Reshaping a minibinder for a HigA antidote protein

The target, a HigA-family addiction module antidote protein from Alphaproteobacteria, has this sequence: MLKSPITTDDLLPNPHPGAGFREDLFEAGDISIEETAAATGLSVNALNGFLDGTHRVDADFDLRFGRYFGFSKGFFLRLQNAYDLEEVQRAAGAEIDRIQPRVEHAA

The starting design is a helical minibinder of 93 residues: MSLREELREFLRELREVARKSPDPRRAFVEELEEELDNVPDDREEEQIEWIAMFALIAVKQLAKSGAVSEERAEELAERLKELLKAVKAELSQ

The two are predicted to dock like this:
């Protein structure tokens, strides 16, 4: 491993959409995962996967989970989008940045 | 200052704290700000409670990632917990 001239922690961890919710929403708020599953129609497996980062937020998940907590449609989908964009930027950002835009420069 | 405005100012400060973070954390705070702006007047306290609880998650995530010191995160969390207490008191009436 290179002795980094910057540091080995230059990039902060990329938080998946469910990061922290198990501890800080369900446990801290005394909110049952089982009751949430029953009320939303999401499976306990889907909720646990969201909390662990192994289940992607899709439209069905967003609409059910978001409505239960009173958020606008697409709230959690937009978090998933932000996560996905950051993952790709980390993996291939330099290559992507070399793509020449086709759109004219606005004066 | 209303509870909504206190939370809005808190979220603006949190976004500034998050400006060096990866986009998902800053996006999370920005989405919470937008949700707060869209809260209907007749449901203000209940929805503010949920937004404030989600803001606490964002504070803890920033601390775990190192984007903010533990002392700063505790200060932010304390302010937010006091706001949550005030919101819950309004809801219990």
């Amino acid at each position: 491993m290179l002795k980094s001239p910057i540091t080995t922690d230059d990039l902060l961890p990329n938080p998946h959409p469910g990061a922290g919710f198990r501890e800080d929403l369900f446990e801290a708020g005394d909110i049952s995962i089982e009751e949430t599953a029953a009320a939303t129609g999401l499976s306990v497996n889907a909720l646990n996967g969201f909390l662990d980062g192994t289940h992607r937020v899709d439209a069905d998940f967003d609409l059910r989970f978001g409505r239960y907590f009173g958020f606008s449609k697409g709230f959690f989908l937009r978090l998933q989008n932000a996560y996905d964009l950051e993952e790709v930027q980390r993996a291939a950002g330099a290559e992507i940045d070399r793509i020449q835009p086709r759109v004219e420069h606005a004066a | 200052m209303s509870l909504r405005e206190e939370l809005r100012e808190f979220l603006r400060e949190l976004r500034e704290v998050a400006r060096k973070s990866p986009d998902p954390r800053r996006a999370f705070v920005e989405e919470l700000e937008e949700e707060l702006d869209n809260v209907p007047d007749d449901r203000e306290e209940e929805q503010i409670e949920w937004i404030a609880m989600f803001a606490l998650i964002a504070v803890k995530q920033l601390a775990k990632s190192g984007a903010v010191s533990e002392e700063r995160a505790e200060e932010l969390a304390e302010r937010l917990k006091e706001l949550l207490k005030a919101v819950k008191a309004e809801l219990s009436q």

The site on the target includes a loop from Leu12 to Gly20, a helical stretch bearing Phe21, Asp24 and Leu25, a turn from Gly70 to Ser72 just after Phe69, and a helix carrying Phe75, Arg78, Leu79, Ala82 and Tyr83. The binder meets it mainly with its second and third helices. Every structure and outcome here is computed, and none has been confirmed by experiment. Each trial makes one or more replacements in the binder and is compared with the incumbent, the best design up to that point.

What does Q47M do in the binder's third helix? Prediction: the variant scores below the starting design. Gln47 forms a hydrogen bond to the backbone of target Gly70, whereas Met47 finds no steady partner. Binder Pro22 also loses touch with target Leu12. Giving up a polar contact for nothing in return probably explains the drop.

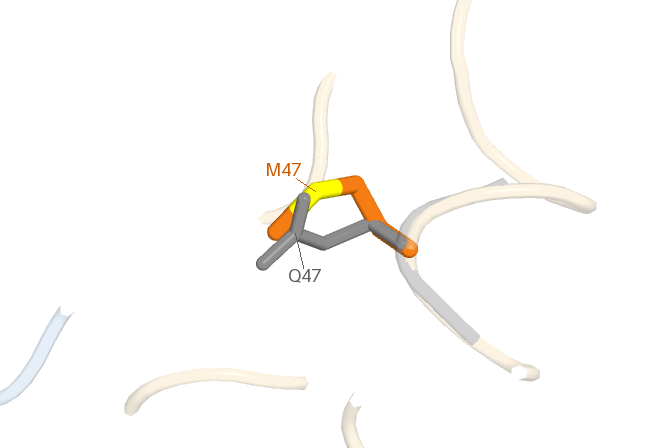
Q47M, with the old binder laid onto the new pose and no target residue near enough to draw; close-ups show old side chains in gray, new ones in orange and target residues in blue. Here and below, any dashes link polar atoms that lie close in one sampled model; the text goes by what most predictions agree on, which may be fewer bonds.

How does L32D fare in the second helix? Prediction: it is expected to reduce affinity sharply. Leu32 lies against target Phe71 and Phe75, and with aspartate there the model cannot place the binder reliably. A likely reason is that a carboxylate must shed water to sit among aromatic rings and gains little for doing so.

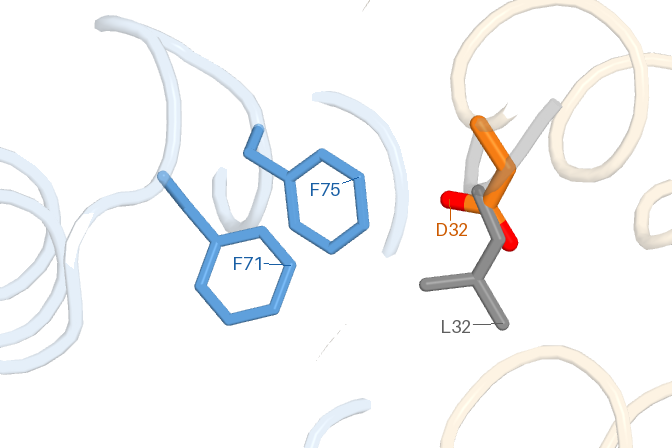
L32D beside target Phe71 and Phe75.

What follows from E35D/Q47L? Prediction: this is a poorer predicted binder. Glu35 bonds to both the side chain and backbone of target Ser72 while resting against Phe71 and Phe75. The pair shortens that side chain and removes the amide Gln47 offers to target Gly70. The resulting pose is uncertain, and the blame cannot be divided.

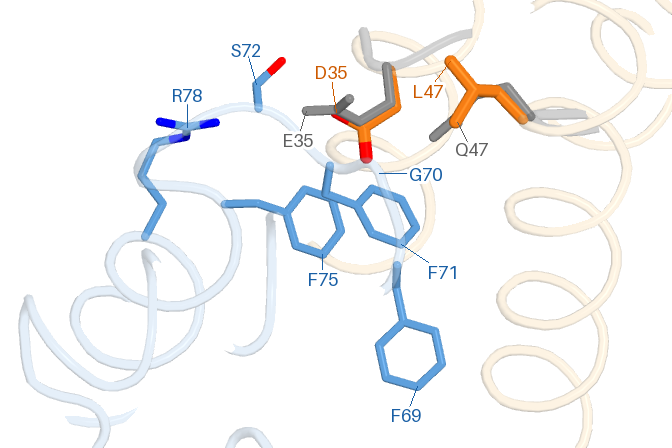
E35D/Q47L laid onto the earlier pose, near target Gly70, Phe71, Ser72 and Phe75.

What is the effect of S65T, in the third helix? Prediction: the modelled interface improves. Ser65 touches target Leu12, while Thr65 reaches target Pro13 and Pro15. The added methyl group plausibly suits these nonpolar rings. The incumbent now carries S65T.

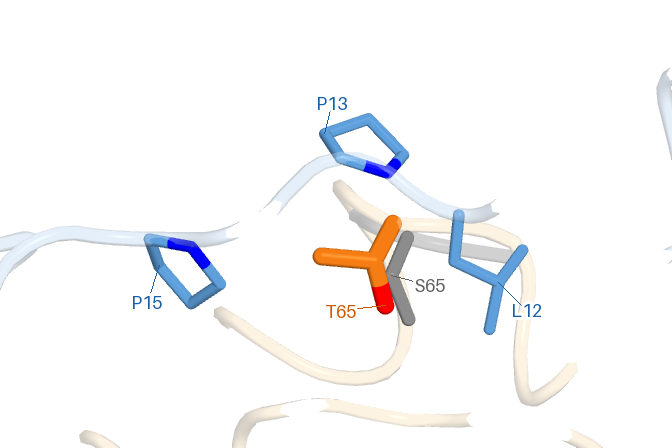
S65T with target Leu12, Pro13 and Pro15.

What happens with P24I, near the start of the second helix? Prediction: it is expected to enhance affinity. In the incumbent, Pro24 contacts only target Pro15. Ile24 keeps that partner and adds Pro17, Leu79, Ala82 and Tyr83, apparently filling a hydrophobic recess between the target's loop and helix. Binder Gln47 also gains a hydrogen bond to the backbone of target Phe69, and binder Phe54 reaches target Phe75. P24I is kept.

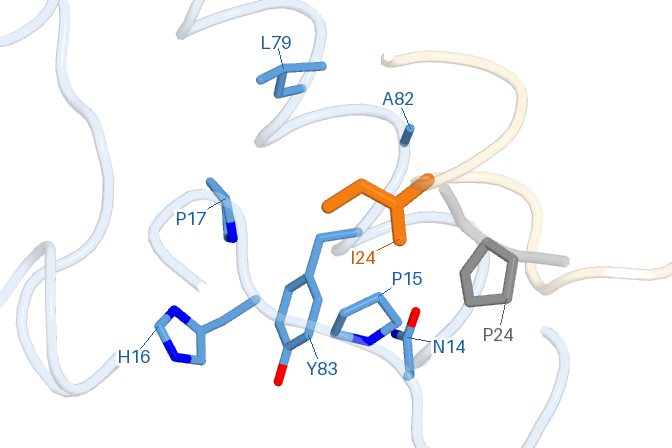
P24I among target Pro15, Pro17, Leu79, Ala82 and Tyr83.

How does the design respond to I24F/Q47Y/K60Y? Prediction: it scores far below the incumbent. Aromatic rings replace the isoleucine in the recess, the glutamine bonded to the target backbone, and the lysine that forms a salt bridge with target Asp24. No dependable pose emerges, so crowding and lost polar contacts both remain possible causes.

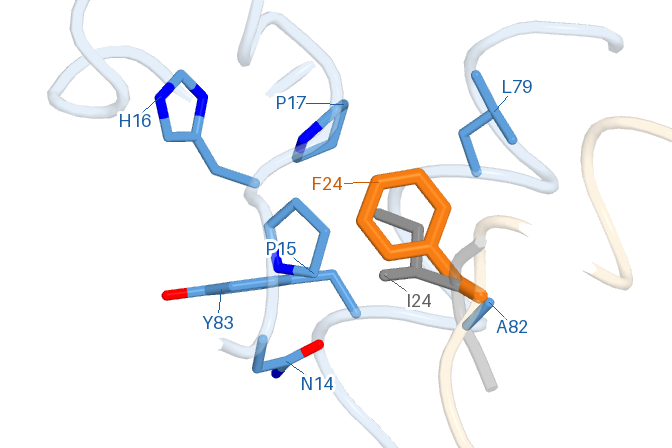
I24F with target Pro15, Pro17, Leu79 and Tyr83.

What does E35D do alone? Prediction: the modelled interface deteriorates greatly. Asp35 keeps the hydrogen bonds to target Ser72 and still touches Phe75, but no longer meets Phe71. Binder Phe54 also loses target Phe75. Since the charge is unchanged, length seems to matter: glutamate's extra methylene may let it bond and pack at once.

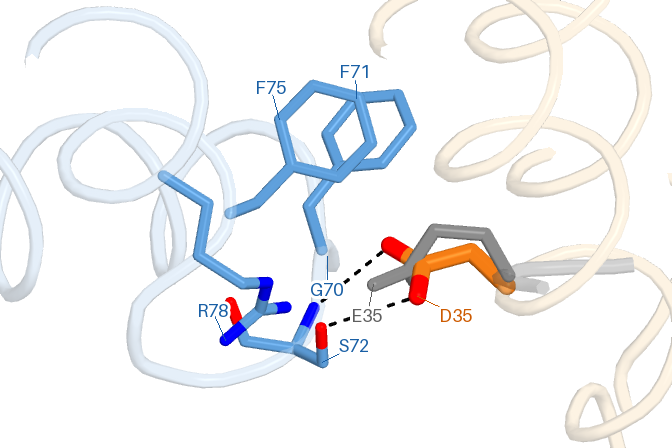
E35D beside target Phe71, Ser72 and Phe75.

What comes of F54I/K60I? Prediction: the pair is expected to hurt badly. Phe54 sits in a hydrophobic cluster formed by target Phe21, Leu25, Phe69, Phe71, Phe75 and Phe76, which a smaller isoleucine would probably underfill. Ile60, meanwhile, has no charge to offer target Asp24. The model finds no trustworthy placement, and either loss could be responsible.

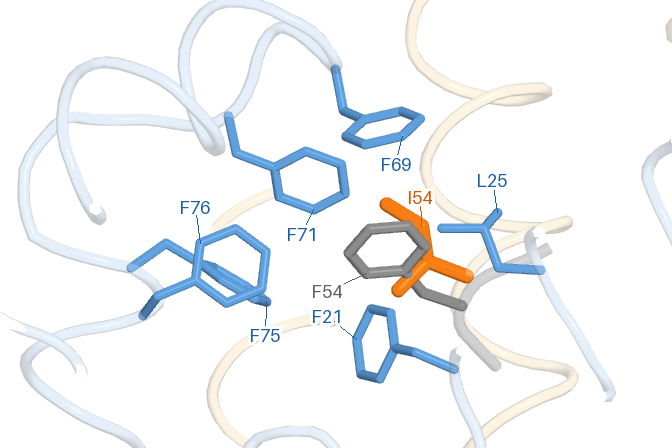
F54I laid onto the earlier pose, amid target Phe21, Leu25, Phe69, Phe71, Phe75 and Phe76.

Where does M53F/T65Y leave the design? Prediction: it scores below the incumbent. Met53 only grazes the target, and so does Thr65 in the current model. Phe53 meets target Leu25, Ala28 and Gly29, and Tyr65 meets target Pro13 and Pro15. However, binder Gln47 and Phe54 both lose their contacts with target Phe69, so bulk at the edges may be disturbing the central fit.

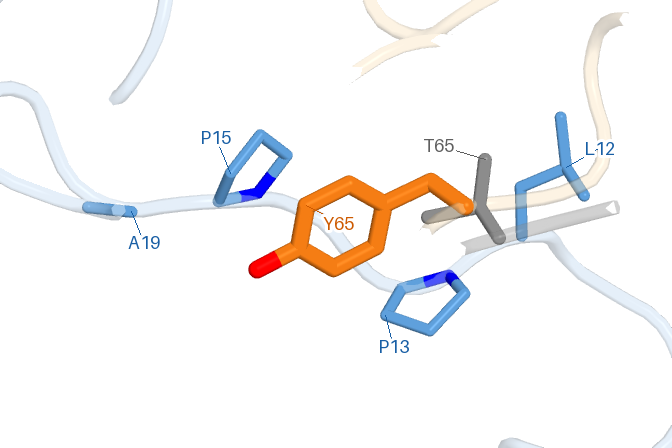
T65Y near target Leu12, Pro13, Pro15 and Ala19.

What about W50I/T65V? Prediction: this is a better predicted binder. Trp50 touches target Leu25, Ile31 and Phe69; the smaller Ile50 keeps Phe69 and picks up Phe71. Val65, with a methyl in place of threonine's hydroxyl, settles against target Leu12. Compact nonpolar side chains may fit these spots well, although binder Phe54 loses target Phe69. Both replacements are carried forward, with no way to credit either alone.

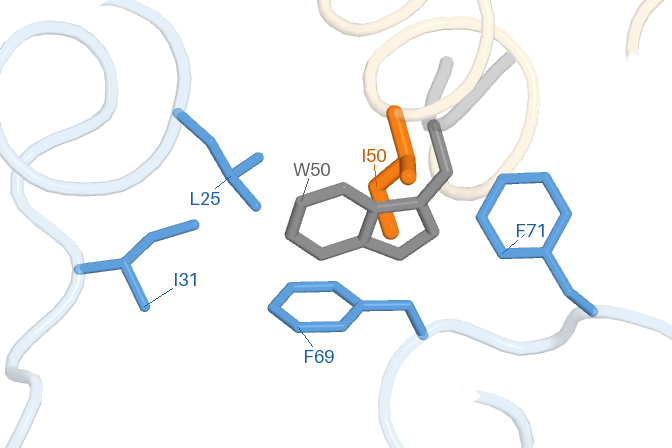
W50I with target Leu25, Ile31, Phe69 and Phe71.

How does E35Y perform? Prediction: it is expected to reduce affinity substantially. Tyr35 bonds to the backbone of target Phe69 and touches Gly70, abandoning glutamate's contacts with Phe71, Ser72 and Phe75. Binder Gln47 loses its own hold on target Phe69 and Gly70, and binder Ile51 loses target Phe71. The new bond appears to be poor compensation.

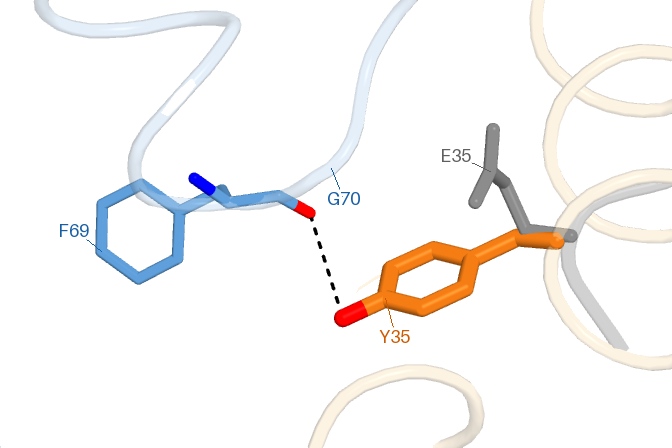
E35Y near target Phe69 and Gly70, with the old binder laid onto the new pose.

What results from D23I/F54Y/I57Y? Prediction: the variant scores well below the incumbent. Ile23 removes a negative charge near target Glu86 and contacts target Asp9 and Pro15. But the binder shifts: Tyr54 bonds to the backbone of target Pro17 and leaves Leu25, Phe71 and Phe75, while Tyr57 trades target Phe21 and Asp24 for Pro15 and Ala19. The tyrosines may pull the binder away from the hydrophobic cluster, though no replacement is isolated.

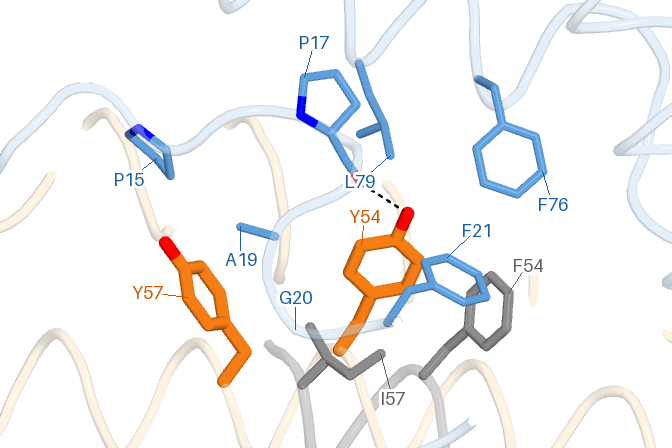
F54Y and I57Y with target Pro15, Pro17, Ala19, Phe21 and Phe76.

What does V87T do in the fourth helix? Prediction: it scores about level with the incumbent and is not kept. Neither side chain has a steady contact with the target. Elsewhere, binder Pro22 gains contacts along the target's loop and binder Val65 loses target Leu12, with little net effect.

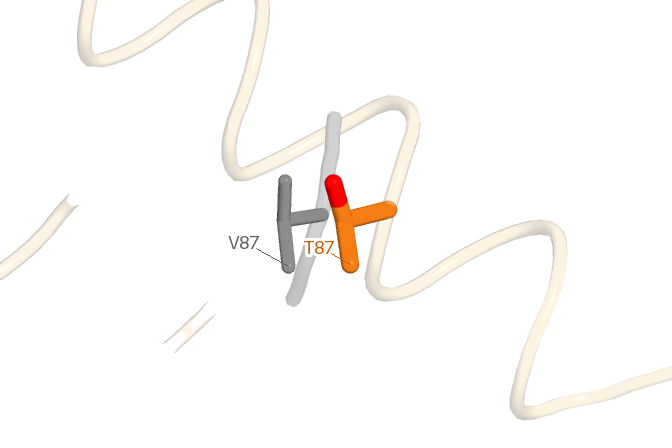
V87T, with no target residue near enough to draw.

How does A27V/Q47M/A89E compare? Prediction: the modelled interface improves. Val27 rests against target Ala82, which alanine only brushed. Met47 gives up glutamine's hydrogen bond to target Phe69 but lies against Gly70 and Phe71, while Glu89 has no steady target contact. Q47M alone hurt the starting design, so either its new surroundings, including Ile50, suit it or the other replacements outweigh it. All three join the incumbent.

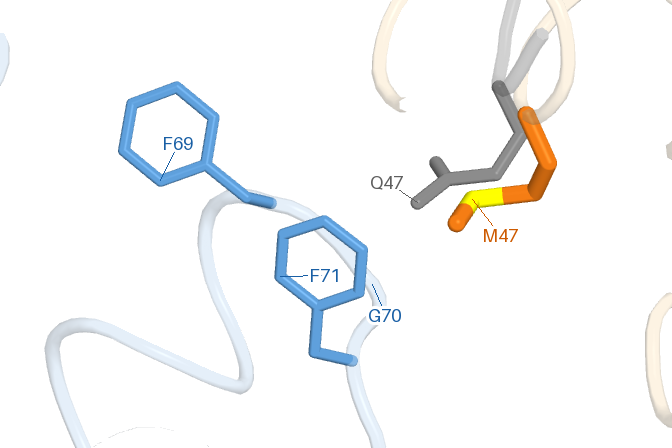
Q47M beside target Phe69, Gly70 and Phe71.

What happens under E35K/K60M? Prediction: this is a much poorer predicted binder. Lys35 bonds to the backbone of target Gly70 in place of Ser72, and Met60 forfeits the salt bridge to target Asp24. The binder shifts, with its Glu31 taking over a bond to target Ser72 and its Ile24 leaving target Pro15. Disrupting both polar contacts together may let it slide.

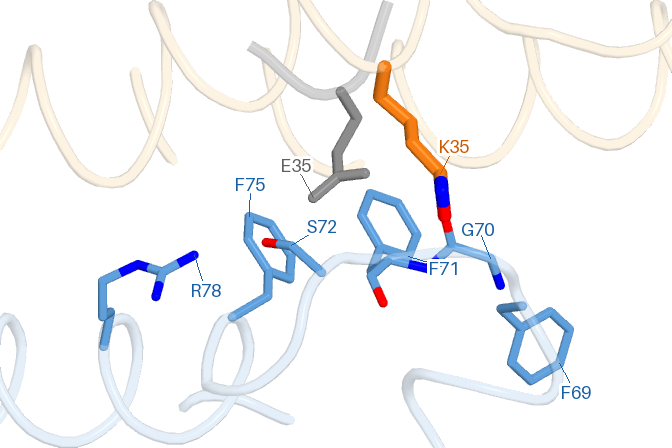
E35K with target Gly70, Phe71, Ser72 and Phe75.

What is the result of I24N/V27E/M53L? Prediction: the combination is expected to hurt. Asn24 forms hydrogen bonds to target Asn14 and the backbone of Pro15, but loses isoleucine's contacts with Pro17 and Leu79. Glu27 touches target Leu79 instead of Ala82, and Leu53 keeps target Leu25 while adding Gly29. Polar groups on a largely nonpolar patch are a plausible cause, despite the new bonds.

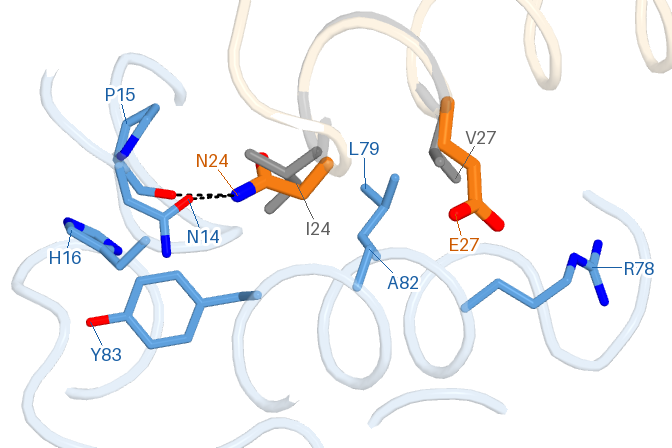
I24N and V27E near target Asn14, Pro15, Leu79, Ala82 and Tyr83.

How does R25Y/F28W/L32Y fare along the second helix? Prediction: the modelled interface deteriorates severely. Tyr25 touches target Pro15, as arginine did. Trp28 keeps target Leu79 but loses Phe21 and Phe75, and Tyr32 keeps target Phe75 but loses Phe71. Binder Met53 and Phe54 shed contacts too, suggesting that the larger rings collectively prop the surfaces apart.

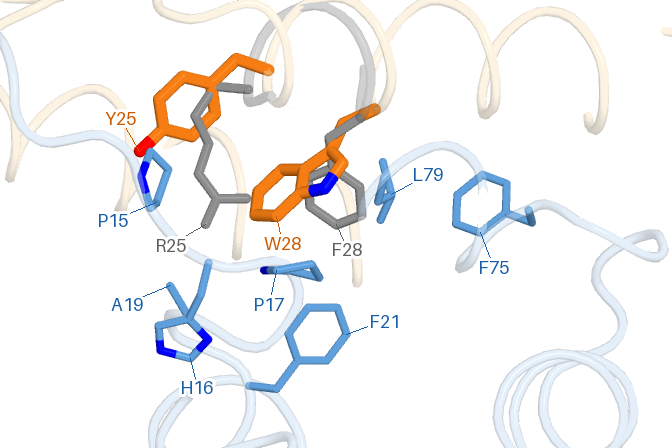
F28W and R25Y with target Pro15, Phe21, Phe75 and Leu79.

What does A63Y do in the third helix? Prediction: it scores below the incumbent. Neither alanine nor tyrosine makes steady contact with the target here, so the contacts do not explain the result.

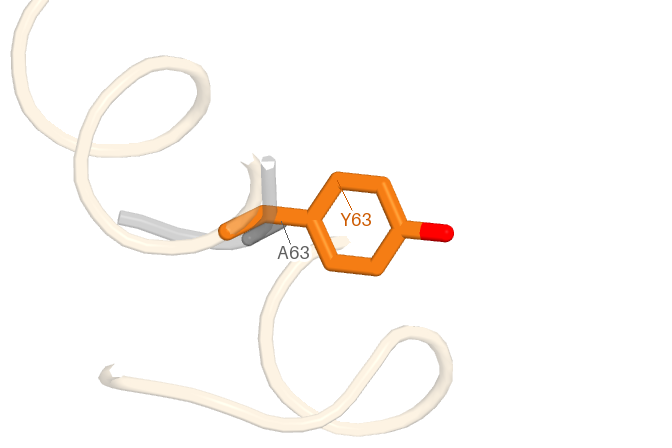
A63Y, with no target residue near enough to draw.

What is the effect of R25L? Prediction: it is expected to help. Binder Arg25 and its leucine substitute both touch target Pro15, and binder Phe54 loses target Phe75, so no added contact accounts for the gain. A compact, uncharged side chain may simply suit the proline ring better. R25L is kept.

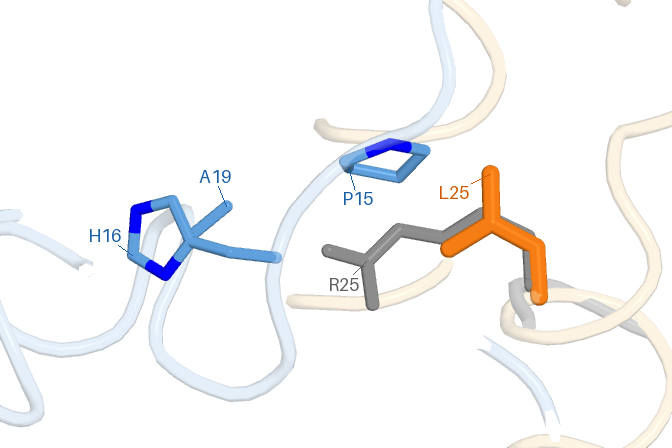
R25L beside target Pro15, His16 and Ala19.

That variant is the best overall. It carries P24I/R25L/A27V/Q47M/W50I/S65V/A89E, scores far above the starting design and has a confidently predicted interface. Its sequence is: MSLREELREFLRELREVARKSPDILRVFVEELEEELDNVPDDREEEMIEIIAMFALIAVKQLAKVGAVSEERAEELAERLKELLKAVKEELSQ

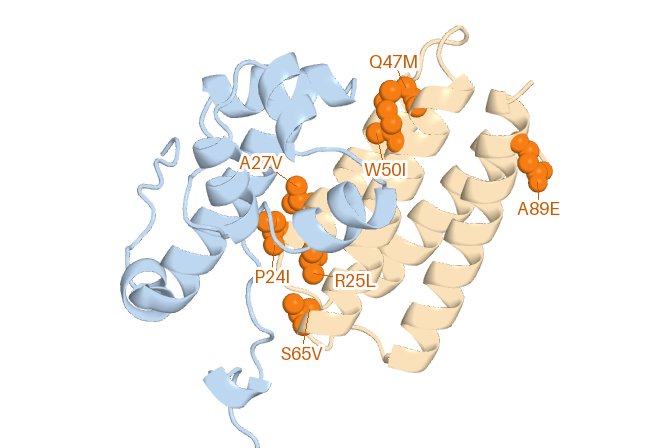
The final complex, with the target in pale blue, the binder in pale orange and side chains that differ from the start as orange spheres.

For this target, the predictions favor a close-fitting hydrophobic core. Binder Phe28 and Phe54 engage the target's cluster of phenylalanines, flanked by Leu32, Ile50 and Ile57. Along the target's proline-rich loop and the helix beside it, they favor modest nonpolar side chains, most clearly isoleucine at binder position 24 and leucine at 25. Val27, Met47, Ile50 and Val65 fit that nonpolar pattern, but each arrived alongside other replacements.

Among polar residues, the strongest case is for glutamate at binder position 35, long enough to bond with target Ser72 while lying against Phe71 and Phe75. Binder Glu31 pairs with target Arg78 but is never varied. Binder Lys60, facing target Asp24, looks worth keeping, although it is only ever replaced in combination.

The predictions argue against placing a charge on the aromatic patch, shortening or swapping Glu35, and trading hydrophobic fit for hydrogen bonds. Every trial that introduces an aromatic ring scores lower, so on this surface a snug side chain looks a better choice than a bigger one.